Q: A glutamate on one of the target's helices sits amid several binder side chains. The target is an SbtR-like C-terminal domain-containing transcriptional regulator from the Terrabacteria group, and the binder is a nanobody.

Target: MLIASEGLPHAALARWVDFFVDFLVTKHGLAEVSPSNDPAFKSLHSYFLDRLVPICAQLLEAAASAGEILPDTDPTELLRGIGNLCIGAENNPRYNARRMVRLLIAGLSRQ

Starting binder: DVQLQASGGGSVQAGGSLRLSCVASQNVSSFLSIGWYRQVPGSQRERVALIYKDKIRYAGSVEGRFTISRDNAKNSIYLQMNNLKPEDSAVYYCRALDSHIYWGQGTQVTVSS

The two are predicted to dock like this:
């Protein structure tokens, strides 16, 4: 589905991030409805993020290598920032987290 | 926290050679990518040579003149720079990427005509 596409690496990153936002909104909403300190929930969340960081790193490196973004974007900090931008989006119709994330990703482009 | 220490810069006449070294605080094969960037004042950092998933890539301007190599036993990478030109003058930085980006301190390379 992803991302090993030969197209523009920055666009591939943006498409992947849209998928990540979809996951965050769904998963975040489930956590709010059924809050739990259940270790299984923590393990699943950590497992999913651990799988995402390497993919994000590869997409970032591809875009930087193509000269589309600066080589200064930390993969873990980017995913954390996207997650923070998604907080509260489900319960606030005036807040468009996806638009904010798309602005963040567009802002990575080289000057 | 990963630390990278770059060294080996200096001044050389055009046509000369230098060898840069970068020592990491951990195994250099553990990174998704590791390599060399350079920066001229007022410009952005540009890629010089990169080891990414064990494949080597060079900027077109240095291909055939520069060689990147790795010594896992010493946690080090090297950049052998031959046939140096004045336009190669810059601060050279070692950079590594895994789940985070790490930059070394720069080492100045100056090539005079």
């Amino acid at each position: 589905m992803l991302i090993a596409s030969e197209g523009l690496p920055h666009a591939a990153l943006a498409r992947w991030v849209d998928f990540f936002v979809d996951f965050l909104v769904t998963k975040h909403g489930l956590a709010e409805v059924s809050p739990s300190n259940d270790p299984a929930f923590k393990s699943l969340h950590s497992y999913f993020l651990d799988r995402l960081v390497p993919i994000c790193a590869q997409l970032l490196e591809a875009a930087a290598s193509a000269g589309e973004i600066l080589p200064d974007t930390d993969p873990t900090e980017l995913l954390r920032g996207i997650g923070n931008l998604c907080i509260g989006a489900e319960n606030n119709p005036r807040y468009n987290a996806r638009r904010m994330v798309r602005l963040l990703i567009a802002g990575l482009s080289r000057q | 926290d990963v630390q990278l220490q770059a060294s080996g810069g200096g001044s050389v006449q055009a046509g000369g050679s230098l060898r840069l070294s970068c020592v990491a605080s951990q195994n250099v094969s553990s990174f998704l990518s590791i390599g060399w960037y350079r920066q001229v004042p007022g410009s952005q950092r540009e890629r010089v040579a990169l080891i990414y998933k064990d494949k080597i890539r060079y900027a077109g301007s240095v291909e055939g003149r520069f060689t990147i190599s790795r010594d896992n036993a010493k946690n080090s990478i090297y950049l052998q720079m031959n046939n140096l030109k004045p336009e190669d003058s810059a601060v050279y930085y070692c950079r590594a990427l895994d789940s985070h980006i790490y930059w070394g301190q720069g080492t100045q390379v100056t090539v005079s005509s």

How do they meet?

A: Every structure and outcome here is computed rather than measured. Numbering is sequential along each chain, not by antibody convention.

That target glutamate, Glu61, forms a salt bridge with binder Arg95, hydrogen bonds with Ser33, and lies against Tyr52 and Leu97. Binder Leu32 and Lys53 meet the same helix, while the CDR3 loop follows the target from Pro71 to Thr76. Each trial modifies the best design so far, the working design, and only improvements carry forward.

Q: Would Y52S+H100Y be expected to raise or lower binding?

A: Lower it sharply, most likely. Binder Tyr52 rests on target Glu61, while binder His100 hydrogen bonds to target Asp74 and touches Thr76. The variant cannot be placed reliably, so its contacts are unknown and neither substitution can be singled out.

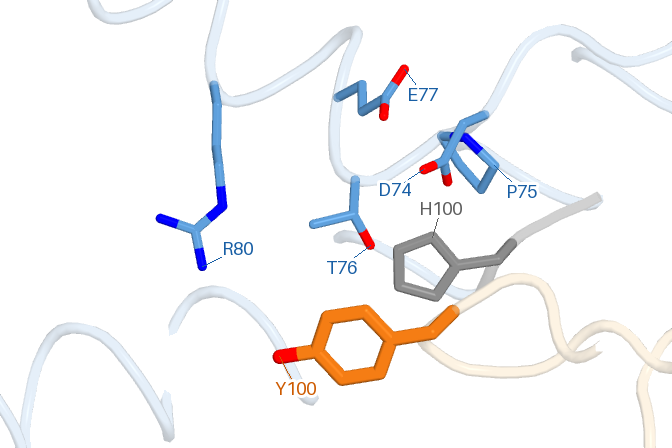
H100Y near target Asp74 and Thr76, with the old side chain gray, the new one orange and target residues blue. Here and below, any dashes link polar atoms that lie close in one sampled model; the discussion ignores those that don't recur across predictions.

Q: Does Y52S+K53R damage the interface?

A: Yes, binding likely suffers. Binder Ser52 loses the tyrosine's packing against target Glu61, and binder Arg53 loses the lysine's hydrogen bond to target Gln58. Neither finds a steady replacement, even though arginine preserves the positive charge.

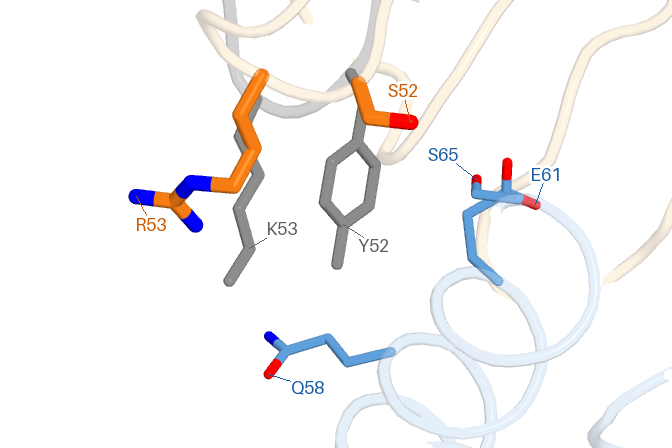
Y52S+K53R beside target Gln58, Glu61 and Ser65.

Q: Does K53L+I101S retain less affinity than the working design?

A: Yes, far less is predicted. Leucine cannot make binder Lys53's side-chain hydrogen bond, and serine offers much less surface than binder Ile101 lays along target Asp72, Thr73 and Asp74. Either loss might matter, but no dependable model of the complex emerges.

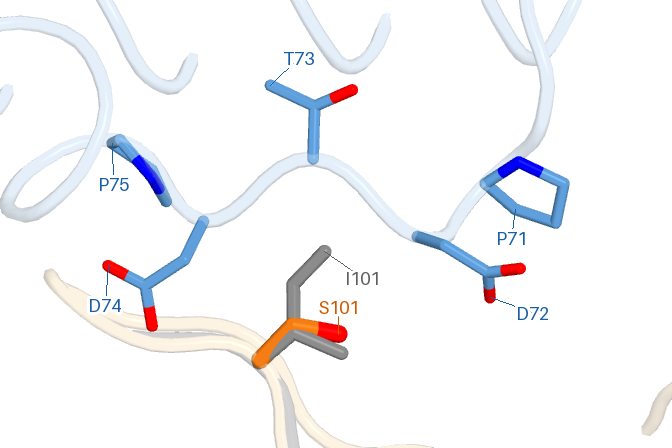
I101S overlaid on the earlier pose, along target Pro71 to Pro75.

Q: Does R95G+S99K improve complementarity?

A: No, predicted binding worsens, and the binder's placement becomes uncertain. Binder Arg95 links target Glu61 to the backbone of Pro71, which glycine cannot do. Binder Ser99 holds target Thr76 through backbone atoms that lysine also has, so losing the arginine seems the likelier cause.

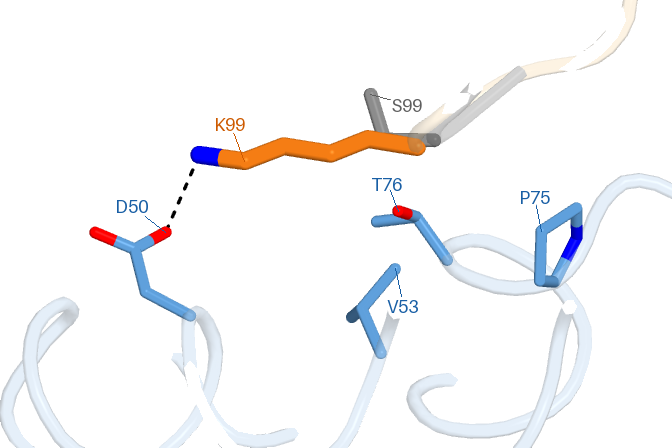
S99K near target Asp50, Val53 and Thr76.

Q: With S33F+K53P, would the binder hold on more firmly?

A: No, much less firmly in the prediction. Both substitutions remove hydrogen-bonding groups, which face target Glu61 and Gln58. Phenylalanine may also crowd the glutamate, and proline may distort the binder's CDR2 loop, though there is no trustworthy structure to confirm either.

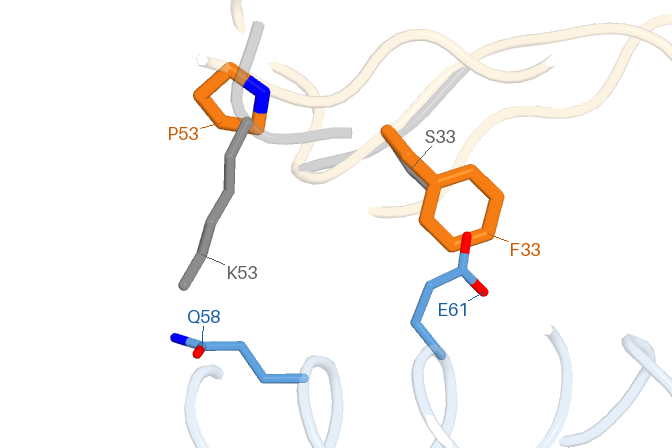
S33F+K53P overlaid on the earlier pose, by target Gln58 and Glu61.

Q: Should L32H+S99L raise or lower binding?

A: Lower it greatly, most likely. Binder Leu32 nestles against target Ala57 and Gln58, where a polar, rigid histidine may fit poorly. Binder Leu99 could in principle keep serine's backbone bonds, but the new contacts are unresolved.

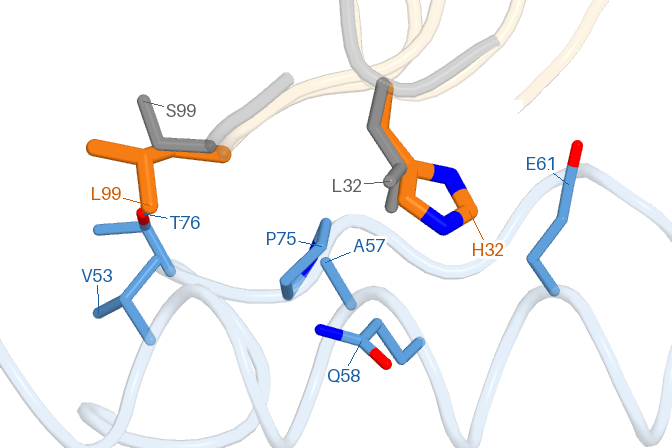
L32H+S99L on the earlier pose, with target Val53, Ala57, Gln58 and Thr76.

Q: Does R57D+D98N harm the interface?

A: No, it likely benefits binding, and both substitutions join the working design. The contacts do not explain why: binder position 57 has no steady partner before or after, and position 98 still only grazes target Ala57 and Pro75. Removing a negative charge from CDR3 might suit this acidic surface, but that is conjecture.

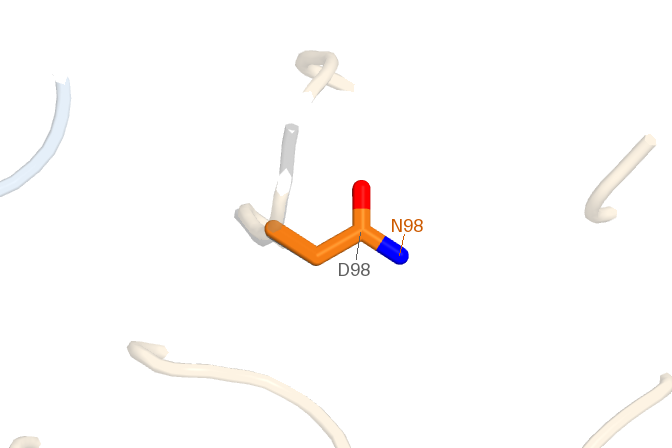
D98N, with no target residue close enough to be drawn.

Q: Does Y52I+K53N leave the binder with less affinity?

A: No, it is predicted to hold more, and both are kept. Binder Ile52 lies against target Glu61 as the tyrosine does, while binder Asn53 gives up the hydrogen bond and merely brushes target Gln58. That bond appears dispensable. Isoleucine may suit position 52 because it preserves packing that serine loses.

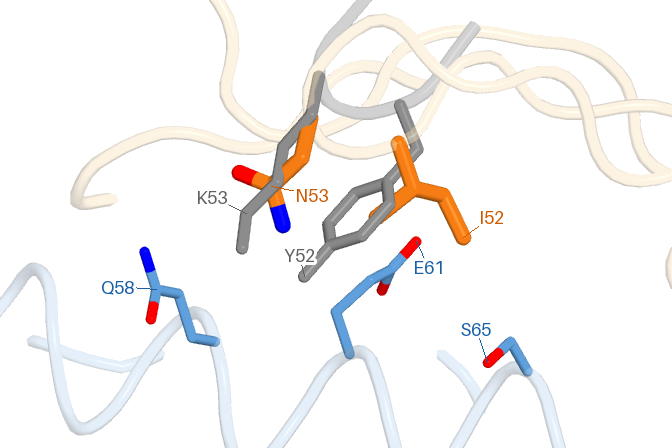
Y52I+K53N beside target Gln58, Glu61 and Ser65.

Q: Does S33G+L97I improve the fit?

A: No, modelled binding worsens severely, with no clear bound arrangement. Glycine removes binder Ser33's hydroxyl beside target Glu61. Binder Leu97 sits against target Glu61 and Pro75, and isoleucine, branching nearer the backbone, may fill that space badly.

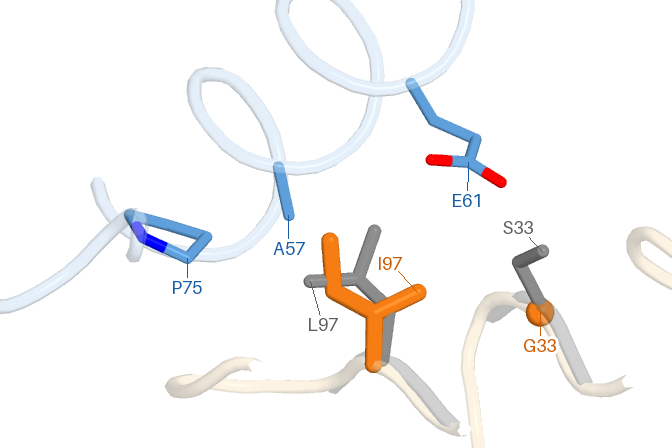
S33G+L97I on the earlier pose, with target Ala57, Glu61 and Pro75.

Q: Would D57A+I101F give a firmer hold?

A: No, a far weaker one is expected. Binder Phe101 still covers target Asp72 to Asp74, but its backbone hydrogen bond to Asp74 disappears, perhaps because the ring displaces the loop. Alanine at binder position 57 also loses the aspartate's glancing contact with target Ser65, present in the working design.

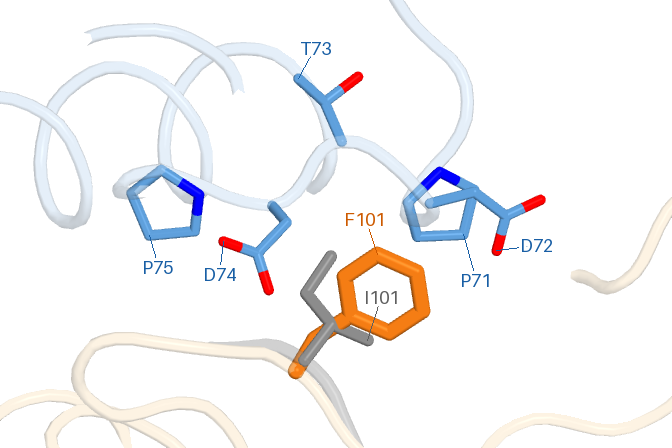
I101F along target Pro71 to Pro75.

Q: Which way would R95S+I101Y move binding?

A: Far down, most likely. Serine cannot replace binder Arg95's salt bridge to target Glu61, and tyrosine puts another large ring where binder Ile101 meets the target loop. Both are plausible causes, though the variant's position is too uncertain to tell.

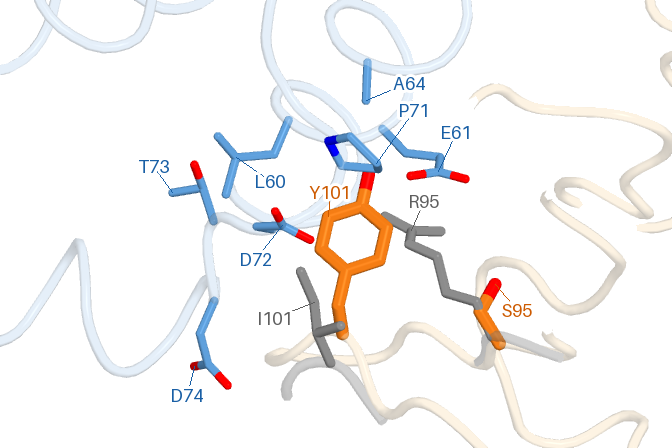
R95S+I101Y on the earlier pose, with target Glu61 and Pro71 to Asp74.

Q: Is S99K+I101L damaging to the interface?

A: No, binding likely gains, and both enter the working design. Binder Lys99 keeps the backbone hydrogen bonds to target Thr76 and adds packing against Val53, presumably through its long hydrocarbon stem. Binder Leu101 preserves isoleucine's packing and its backbone bond to target Asp74. The added contact may explain the gain, but the two effects are not separated.

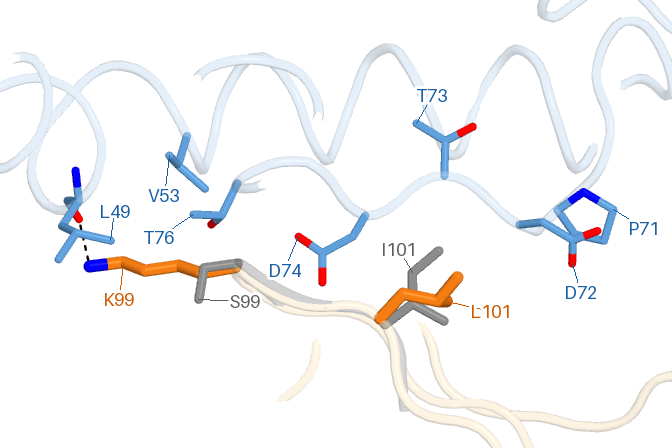
S99K+I101L near target Val53, Asp74 and Thr76.

Q: Does R95K+K99Y retain less affinity than the working design?

A: Yes, much less by prediction, and no settled pose emerges. Lysine keeps binder Arg95's charge but lacks the broad guanidinium group that may let it engage target Glu61 and Pro71 together. Tyrosine could also be awkward where binder Lys99 meets target Val53.

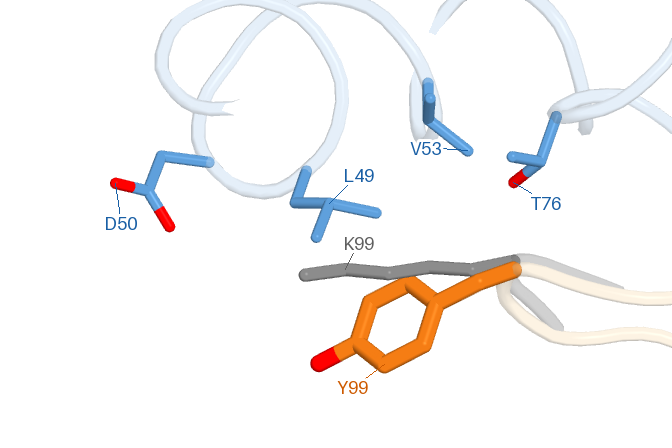
K99Y on the earlier pose, near target Asp50, Val53 and Thr76.

Q: Does L32V+R95W make the surfaces more complementary?

A: No, computed binding falls steeply. Valine may not reach target Ala57 and Gln58 as binder Leu32 does, and tryptophan trades the salt bridge for uncharged bulk. This reasoning rests on the old contacts, since the new ones cannot be assigned.

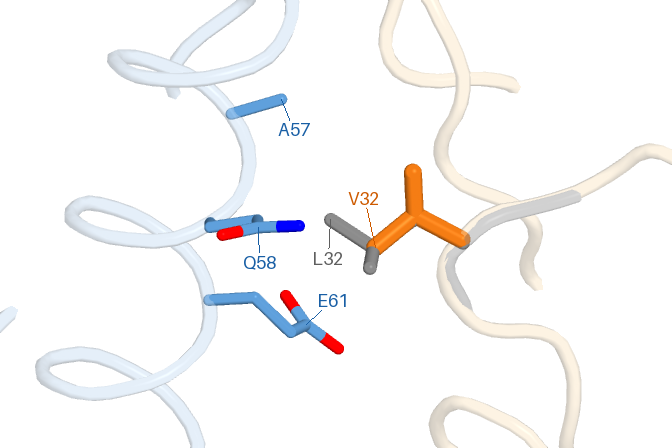
L32V on the earlier pose, by target Ala57, Gln58 and Glu61.

Q: Would the binder grip more firmly with L97W+L101R?

A: No, it is expected to grip far less firmly, and its orientation is unclear. Both binder leucines supply compact nonpolar packing. Tryptophan may overfill the space by target Glu61 and Pro75, while arginine may fit poorly along target Asp72 to Asp74 despite its opposite charge.

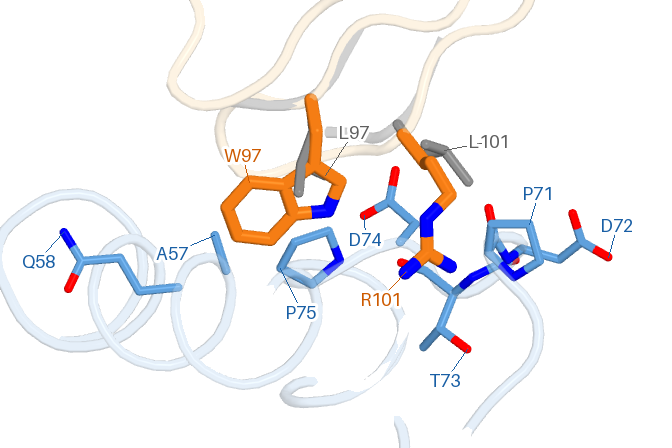
L97W+L101R on the earlier pose, with target Ala57, Gln58 and Pro71 to Pro75.

Q: Would R95L+H100R strengthen or weaken binding?

A: Weaken it greatly, most likely. Leucine can make neither of binder Arg95's polar contacts, and arginine may not reproduce the geometry of binder His100's hydrogen bond to target Asp74. No reliable complex is available to distinguish these effects.

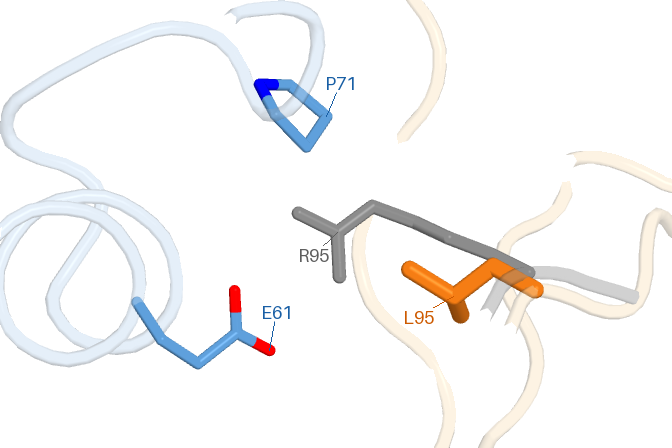
R95L on the earlier pose, beside target Glu61 and Pro71.

Q: Does S33Y+N53Y hurt the interface?

A: Yes, binding likely suffers badly, leaving the new contacts undefined. Binder Asn53 only skims target Gln58, whereas binder Ser33 bonds directly to target Glu61. Crowding at position 33 would fit the earlier phenylalanine result, although both trials also alter binder position 53.

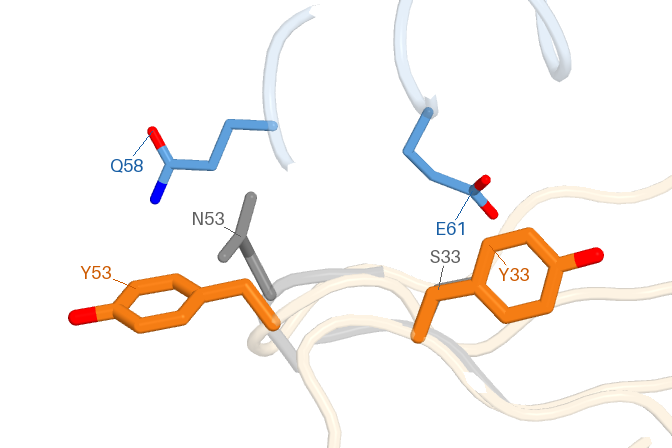
S33Y+N53Y on the earlier pose, by target Gln58 and Glu61.

Q: Does H100Y+L101Q improve the match to the target?

A: No, predicted binding is far worse, with no convincing placement. Tyrosine may be too long to copy binder His100's bond to target Asp74, and polar glutamine may pack less well than binder Leu101 on the target loop.

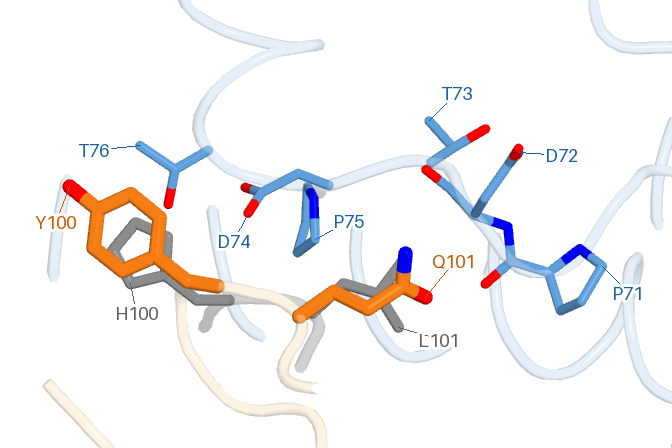
H100Y+L101Q along target Pro71 to Thr76.

Q: Which design comes out best overall?

A: The one carrying Y52I+K53N+R57D+D98N+S99K+I101L, which is predicted to bind far better than the start.

Its sequence: DVQLQASGGGSVQAGGSLRLSCVASQNVSSFLSIGWYRQVPGSQRERVALIINDKIDYAGSVEGRFTISRDNAKNSIYLQMNNLKPEDSAVYYCRALNKHLYWGQGTQVTVSS

Its interface is modelled with confidence. In the binder's framework, Tyr37 and Trp103 still rest on target Pro71, and Gln44 on target Leu70. Binder Arg45 and Arg47 now add hydrogen bonds to target Arg110 and Ser65, respectively.

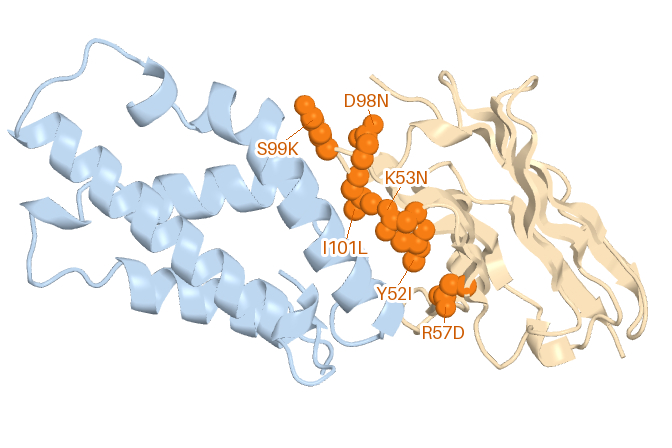
The final complex, with the target pale blue, the binder pale orange and side chains that differ from the start as orange spheres.

Q: What does this target want from a binder?

A: The predictions favor a close fit around target Glu61 and along Pro71 to Thr76, though paired substitutions make each position's preference an inference. Around the glutamate, they favor binder Arg95 for the salt bridge, a small hydrogen-bonding Ser33, and aliphatic packing from Leu32, Ile52 and Leu97. Further along CDR3, they favor Lys99 reaching target Val53, His100 bonding to target Asp74, and Leu101 lying against the loop, with the backbone bonds to target Asp74 and Thr76 intact.

Binder positions 53, 57 and 98 touch little in the best design and appear to allow some change. The predictions argue against replacing binder Arg95, even with lysine, disturbing Leu32, Leu97 or His100, putting glycine or a ring at 33, and placing aromatic, polar or charged side chains at 101.